The target is the T2SS substrate NttA domain-containing protein from Thalassolituus.

Target sequence: MKLPLSFIFLTALSSFSSAFEVGRDEWTNAMTTALPNAFCQPQQFFRQCFDISEAQCMETATQTTRQCLQQFSAQFPQVFQQPADGSYWGTQVGQCAGEAYQTTLSKQFKNTAKCNDVNQWM

Starting minibinder: QPFLSEETRERSRRALGNPPEFIEVMARLGALRKLPSLSEEQKEEIREFMRELKEEFRERYGL

Co-folded model of the target and the binder:
Amino acid sequence: MKLPLSFIFLTALSSFSSAFEVGRDEWTNAMTTALPNAFCQPQQFFRQCFDISEAQCMETATQTTRQCLQQFSAQFPQVFQQPADGSYWGTQVGQCAGEAYQTTLSKQFKNTAKCNDVNQWM
Amino acid sequence: QPFLSEETRERSRRALGNPPEFIEVMARLGALRKLPSLSEEQKEEIREFMRELKEEFRERYGL
């Protein structure tokens, strides 16, 4: 029983996807670096609506990002198939870190009309 | 970005698999949903918006 060579090549081409791969440790380190930087840009909700310094923003965002990474780490694949895995887990970690940041700094939240106007921040 | 060297920013972007600003949007919505002043209707509106953004980003990045 012989399979045609073109059939084998079509099957191989269908399976050949050049999704890039990132190890779990490299992905985790990238999140720990990038997410606090994104949180703490001057225009961001996390900077404008909390009465804290830039340094405190970076410290808190790093802490909450690490906590959320640890929370999900048992579920992470050892190798991330990008961009799909990073998009999915980045979303989960991002949501977790944002919630944790607000909870941690709830006493420093600026209770202003602007900061309570959810639609302006959505 | 002012907190990171250009090399570090590029490595992070490549490793993350999507732009950090997308992840920040999700983080912001997570924080908004925890504001104590929100009604249950407002929380549901945020959840629906998060779902719509996840779908839009999935389409944009080929997921």

All structures and effects on binding here are computed estimates, and none has been tested by experiment.

## Mutant 1

The starting design is the first reference. Its Leu4 lies against target Thr33 and Asn37, Leu16 against Ala30 and Met31, and Ala31 against Phe45, Phe46, Gly98 and Gln102. What happens to affinity with L4N + L16E + A31H?

Prediction: It falls sharply, and the edits are discarded. No reliable bound arrangement emerges. Replacing nonpolar contacts with polar groups probably costs packing, and histidine may crowd the space alanine fills.

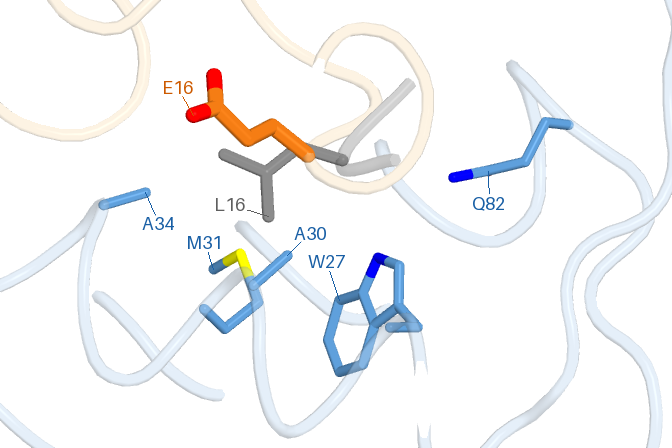
L16E near target Trp27, Ala30, Met31 and Gln82, with the old side chain gray, the new one orange and target residues blue. Dashes in these pictures mark polar contacts in a single prediction; the text follows the consensus of the predictions, so the two can differ.

## Mutant 2

Binder Leu4 touches target Thr33 and Asn37, Ala27 nestles against Phe39, Phe46 and Gly94, and Glu45 grazes Met122. Does L4A + A27V + E45R weaken the interaction?

Prediction: Yes, it weakens, so the reference stands. Ala4 makes no lasting contact, while Arg45 hydrogen-bonds to target Asn119. Val27 keeps both target phenylalanines but leaves Gly94 as the binder shifts, suggesting that its branched side chain fits poorly.

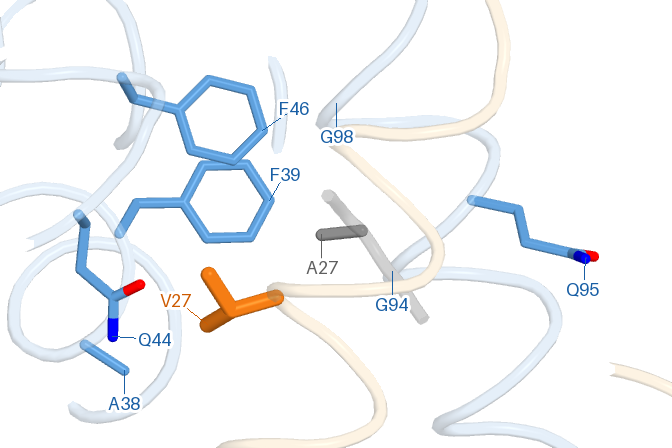
A27V among target Ala38, Phe39, Phe46 and Gly94.

## Mutant 3

Binder Glu6, in the first helix, has no stable contact with the target. Is there any binding benefit from E6P?

Prediction: No benefit, no harm, and the edit is not kept. Pro6 also stays clear of the target, and proline is often tolerated near the start of a helix. Binder Phe3 loses target Asn37, Cys40 and Glu54, so those contacts appear dispensable.

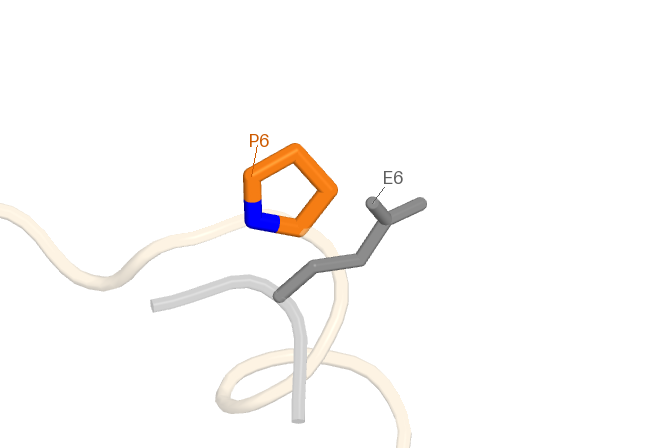
E6P, with the old binder overlaid on the new pose and no target residue close enough to draw.

## Mutant 4

Binder Ile23 rests on target Met31, Leu35 and Gly90. Binder Ser12 only brushes target Ala30, Thr33 and Ala34, and Gly30 skims Gln95, Gly98 and Glu99. If I introduce S12I + I23F + G30H, does binding go down?

Prediction: Yes, it drops, and the reference is unchanged. Ile12 reaches target Met122, Phe23 gives up Leu35 while adding Ser87 and Thr91, and His30 hydrogen-bonds to Glu99. The added bulk may push the binder into a poorer position despite these new contacts.

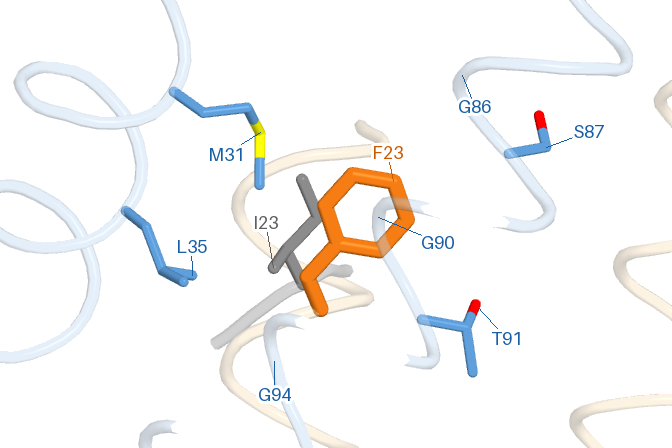
I23F beside target Met31, Leu35, Ser87, Gly90 and Thr91.

## Mutant 5

Binder Asn18 meets target Ser87, and Ala27 meets Phe39, Phe46 and Gly94. Binder Arg28 lies along target Phe45, Phe46 and Trp121, hydrogen-bonding to the tryptophan's backbone. How does affinity respond to N18L + A27E + R28Y?

Prediction: It falls steeply, and the mutant is dropped. The complex cannot be modeled with confidence. Plausibly, glutamate brings charge into a nonpolar hollow while tyrosine fails to reproduce arginine's flexible reach.

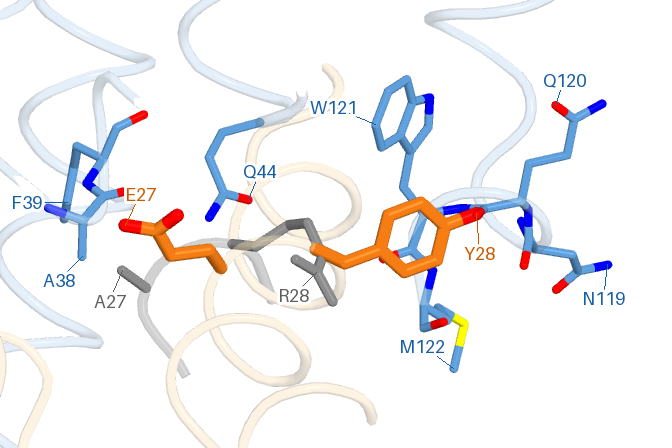
R28Y and A27E overlaid on the reference pose, near target Phe39, Gln44 and Trp121.

## Mutant 6

Binder Gly30 sits lightly by target Gln95, Gly98 and Glu99, Leu32 covers Phe45, Trp121 and Met122, and Leu35 touches Phe109. Does G30F + L32Q + L35D loosen the interaction?

Prediction: Yes, severely, and the reference stays. No dependable binding geometry is found. Polar side chains are likely poor substitutes for leucines against aromatic rings, and a ring at binder position 30 may lack room.

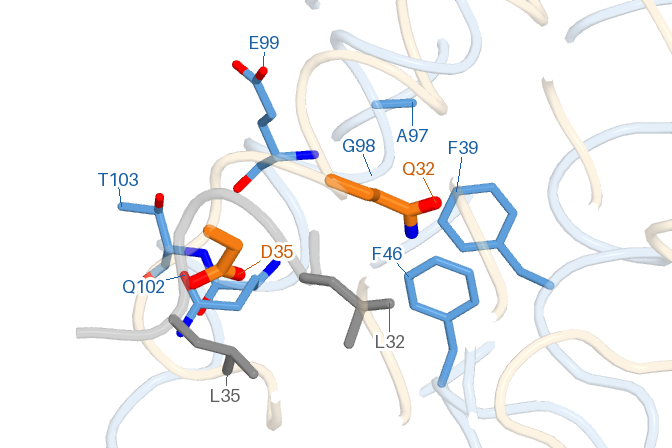
L32Q and L35D overlaid on the reference pose, with target Phe39, Phe46, Glu99 and Gln102.

## Mutant 7

The binder's C-terminal Leu63 leans on target Pro83, Ala84 and Ser87. Does L63I offer any binding benefit?

Prediction: It neither helps nor hurts, and is left behind. Ile63 retains only target Ala84, which suggests that close packing at this end matters little.

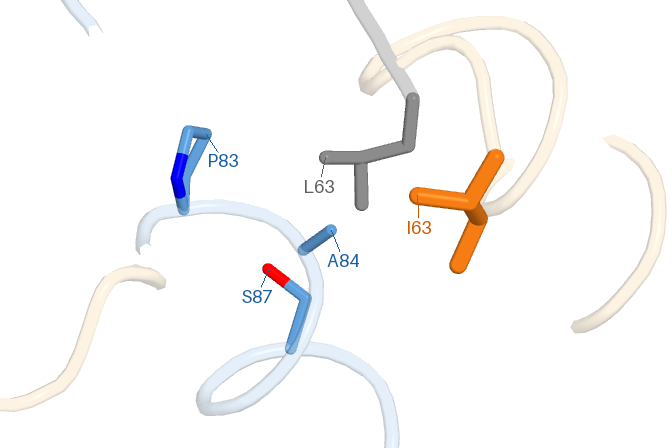
L63I next to target Pro83, Ala84 and Ser87.

## Mutant 8

Ile46, in the binder's third helix, contacts target Val118 and Met122. If I make I46L, does binding go down?

Prediction: No, it holds steady, and the reference keeps isoleucine. Leu46 touches the same target residues, so either nonpolar shape seems to serve.

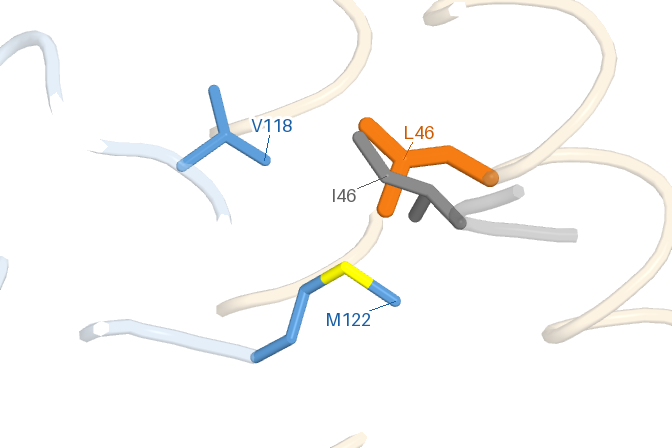
I46L facing target Val118 and Met122.

## Mutant 9

Binder Leu4 rests on target Thr33 and Asn37, Pro36 grazes Gln102, and Phe49 covers Met122. What does L4F + P36L + F49D do to affinity?

Prediction: Affinity falls a long way, and the edits are discarded. Phe4 moves to target Ala38 and Gln41, and Leu36 finds Val118, but Asp49 hardly reaches Met122. Exchanging a ring for a charge probably strips nonpolar cover from that methionine and may unsettle the binder's fold.

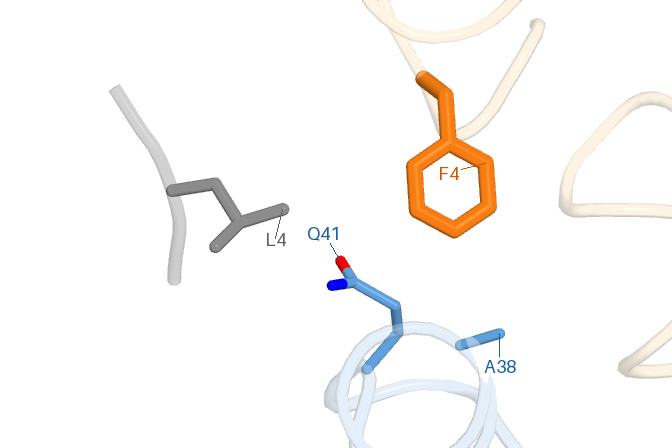
L4F by target Ala38 and Gln41, with the old binder overlaid on the new pose.

## Mutant 10

Binder Leu16 contacts target Ala30 and Met31, with backbone hydrogen bonds to Trp27 and Gln82. Binder Met26 touches target Thr91, and Ala27 touches Phe39, Phe46 and Gly94. Does L16Y + M26I + A27E weaken the interaction?

Prediction: Yes, it does, so the reference remains. In a shifted complex, Tyr16 merely brushes target Thr91, while Ile26 adds Gly94 and Gln95. Glu27 wedges in and hydrogen-bonds to the target's Phe39 backbone, which may not repay the cost of burying a charge.

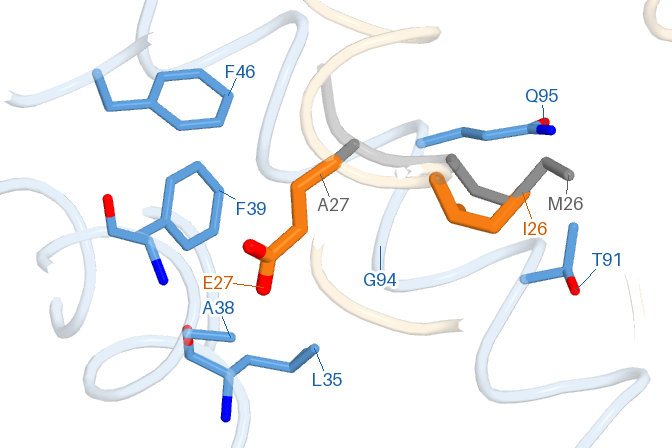
A27E and M26I against target Phe39, Phe46, Thr91 and Gly94.

## Mutant 11

Binder Phe3 lies on target Asn37, Cys40, Glu54 and Met58, Met26 lies on Thr91, and Gln42 has no lasting partner. Is anything gained from F3L + M26L + Q42E?

Prediction: Yes, binding benefits, and this mutant becomes the reference. Both leucines keep their predecessors' contacts, and Glu42 just reaches target Val118. Binder Leu16 now also rests on target Trp27, and Glu24 on Phe39. A subtly better fit is possible, but the contacts single out no edit.

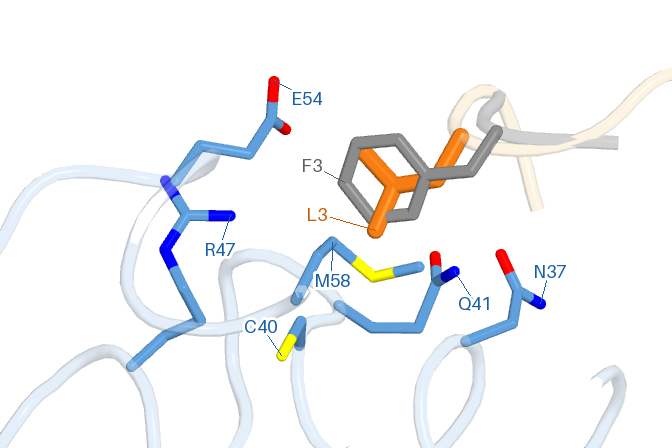
F3L beside target Asn37, Cys40, Glu54 and Met58.

## Mutant 12

Leu38, in a binder loop, touches target Val118. If I introduce L38R, does binding go down?

Prediction: Yes, it drops, and leucine stays. Arg38 still touches target Val118 and adds hydrogen bonds to Asn116, while binder Ala31 loses target Gly98. Exposed hydrogen bonds compete with water and may be worth less than the leucine's nonpolar fit.

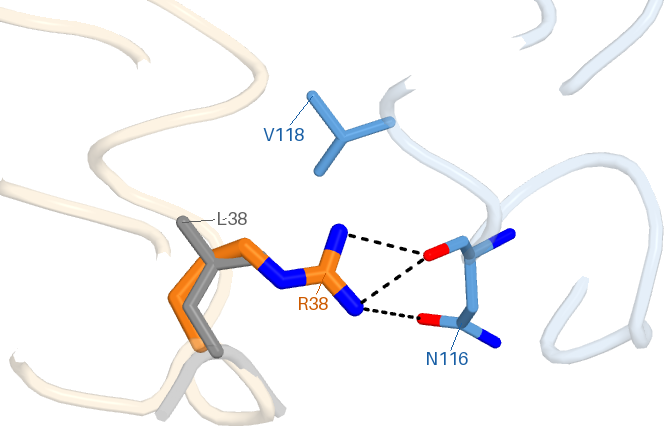
L38R with target Asn116 and Val118.

## Mutant 13

Binder Leu4 contacts target Thr33 and Asn37, Ile23 contacts Met31, Leu35 and Gly90, and Leu26 contacts Thr91. What happens to affinity with L4M + I23L + L26D?

Prediction: It falls greatly, and the edits go no further. Met4 adds target Ala34, Leu23 loses Leu35, and Asp26 hydrogen-bonds to Thr91. Binder Ala27 also parts from target Gly94. Aspartate, charged and a weak helix former, probably disturbs the seating of the second helix.

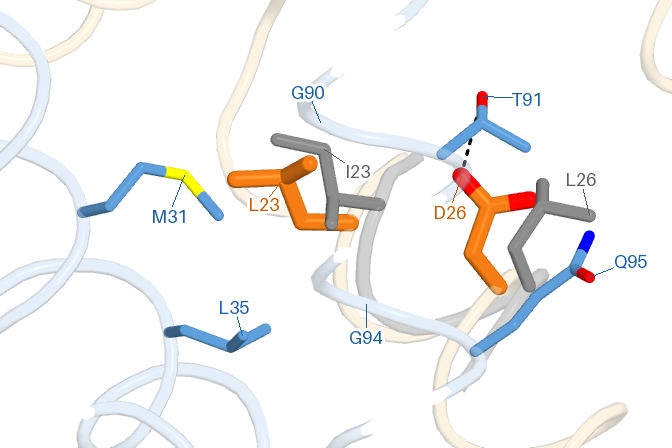
I23L and L26D near target Met31, Leu35, Gly90 and Thr91.

## Mutant 14

Binder Glu24 presses against target Ala38, Phe39, Gln44 and Phe46. Does E24Q weaken the interaction?

Prediction: No, it tightens greatly, and this mutant is the new reference. Gln24 touches only target Ala38, and the binder repositions. Its N-terminus leaves target Thr33, Glu54 and Met58, with Leu3 settling on Val118 and the backbones of Leu3 and Ser5 hydrogen-bonding to Asn119. Removing a charge beside aromatic rings while keeping a polar tip may allow this arrangement.

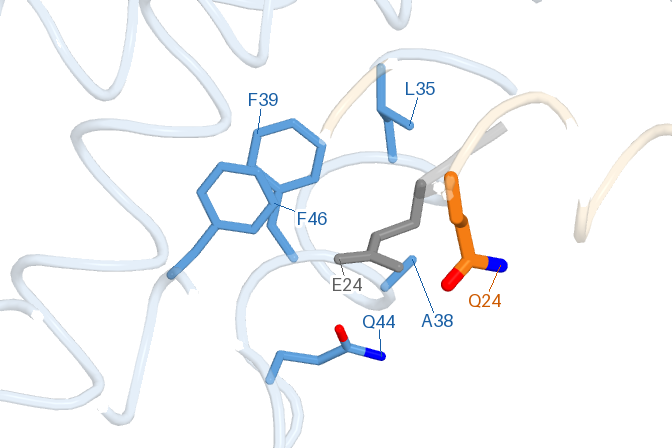
E24Q near target Ala38, Phe39, Gln44 and Phe46.

## Mutant 15

Binder Phe22 now rests on target Thr91, Ala27 sits by Phe39 and Gly94, and Ser37 hydrogen-bonds to Asn116. Is there any benefit from F22H + A27N + S37I?

Prediction: None. The combination is a serious liability and is dropped. No credible complex emerges. Isoleucine cannot supply serine's side-chain hydrogen bond, and asparagine is likely too large and polar for alanine's place.

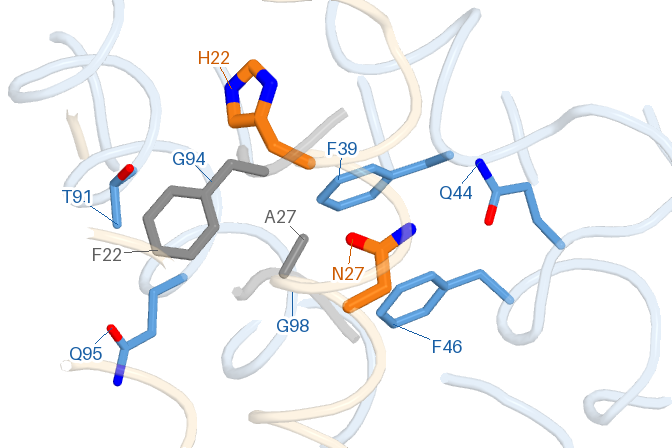
A27N and F22H with target Phe39, Phe46, Thr91 and Gly94.

## Mutant 16

Binder Leu4 skims target Val118 and Asn119, Gln24 touches Ala38, and Leu35 touches Phe109. If I make L4T + Q24V + L35Y, does binding go down?

Prediction: Yes, steeply, so the reference holds. Val24 adds target Phe39 and Tyr35 adds Phe45 and Gln102, but Thr4 has no stable partner. The binder shifts and its N-terminal backbone releases target Asn119, which probably outweighs the extra packing.

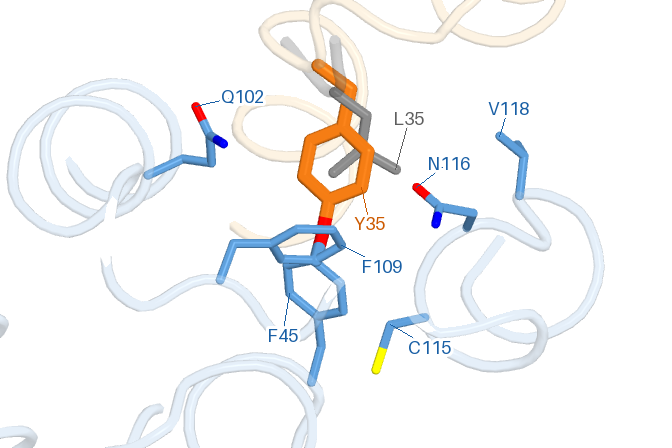
L35Y among target Phe45, Gln102 and Phe109.

## Mutant 17

Binder Phe57 lies on target Ser87 and Thr91, Leu4 is loosely beside Val118 and Asn119, and Gln24 meets Ala38. How does affinity change with L4T + Q24F + F57Y?

Prediction: It falls sharply, and the edits are set aside. Phe24 spreads over target Ala34, Leu35 and Ala38, and Tyr57 hydrogen-bonds to Ser87 but leaves Thr91. Thr4 is disengaged, and the N-terminal backbone bonds to target Asn119 vanish again. Either L4T or the loss of Gln24 could be responsible, since this mutant and the previous one share both.

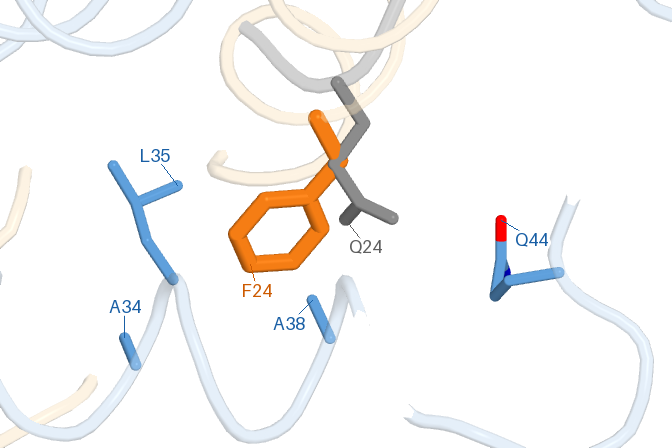
Q24F against target Ala34, Leu35 and Ala38.

## Mutant 18

Binder Thr8 hydrogen-bonds to target Asn119 and touches Met122. Does T8E weaken the interaction?

Prediction: No, it is essentially unaffected, and threonine is retained. Glu8 rests on both target residues without the hydrogen bond. New packing elsewhere, including binder Leu4 on target Met122, may compensate.

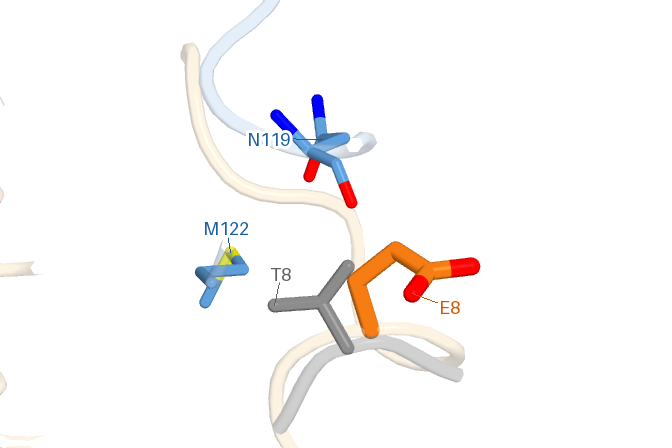
T8E alongside target Asn119 and Met122.

## Mutant 19

Binder Ser12 grazes target Met122, Arg33 forms a salt bridge with Glu99, and Lys43 makes no stable contact. Does S12A + R33S + K43R bring any binding benefit?

Prediction: Yes, a clear benefit, and the mutant becomes the reference. Ala12 and Ser33 only brush their old partners, and Arg43 stays off the target, so their contacts do not explain the gain. It may be indirect, as binder Leu4 and Leu32 settle on target Val118 and Ala27 regains Phe46.

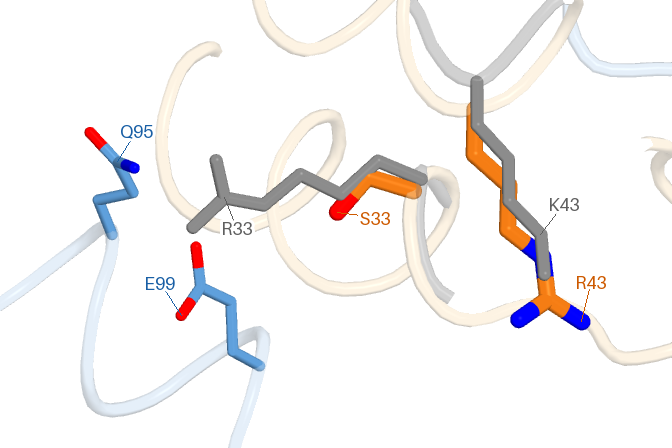
R33S and K43R, with target Gln95 and Glu99.

## What the target favors

Mutant 19 is the best design overall, with much stronger predicted binding than the start and a confidently modeled interface. It carries F3L + S12A + E24Q + M26L + R33S + Q42E + K43R.

Final sequence: QPLLSEETRERARRALGNPPEFIQVLARLGALSKLPSLSEEEREEIREFMRELKEEFRERYGL

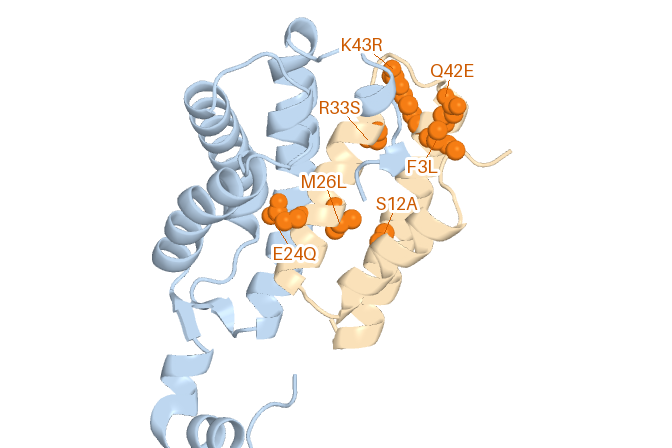
The final complex, with the target pale blue, the binder pale orange and side chains that differ from the start as orange spheres.

The predictions favor a largely nonpolar second helix on the binder. Small Ala27 and Ala31 fit against target Phe39, Phe45 and Phe46 and the glycines at 94 and 98. Binder Phe22, Ile23 and Leu26 gather around target Thr91, Leu29 covers Met122, Leu32 meets Phe45, Val118 and Trp121, and Leu35 meets Phe109. Binder Arg28 combines packing on the aromatic rings with hydrogen bonds to target Gln44 and the Trp121 backbone.

The clearest preference is for neutral, polar glutamine over glutamate at binder position 24. It accompanies an N-terminus that holds target Val118 through Leu3 and Leu4 and hydrogen-bonds to Asn119. Conservative swaps at binder positions 46 and 63 appear neutral, and the salt bridge to target Glu99 seems dispensable.

The predictions argue against arginine at binder position 38. With less certainty, because the edits come in combinations, they also disfavor larger side chains at 27, 30 and 31, polar or charged ones at 26, 32, 35 and 49, and replacing Leu4 or Gln24.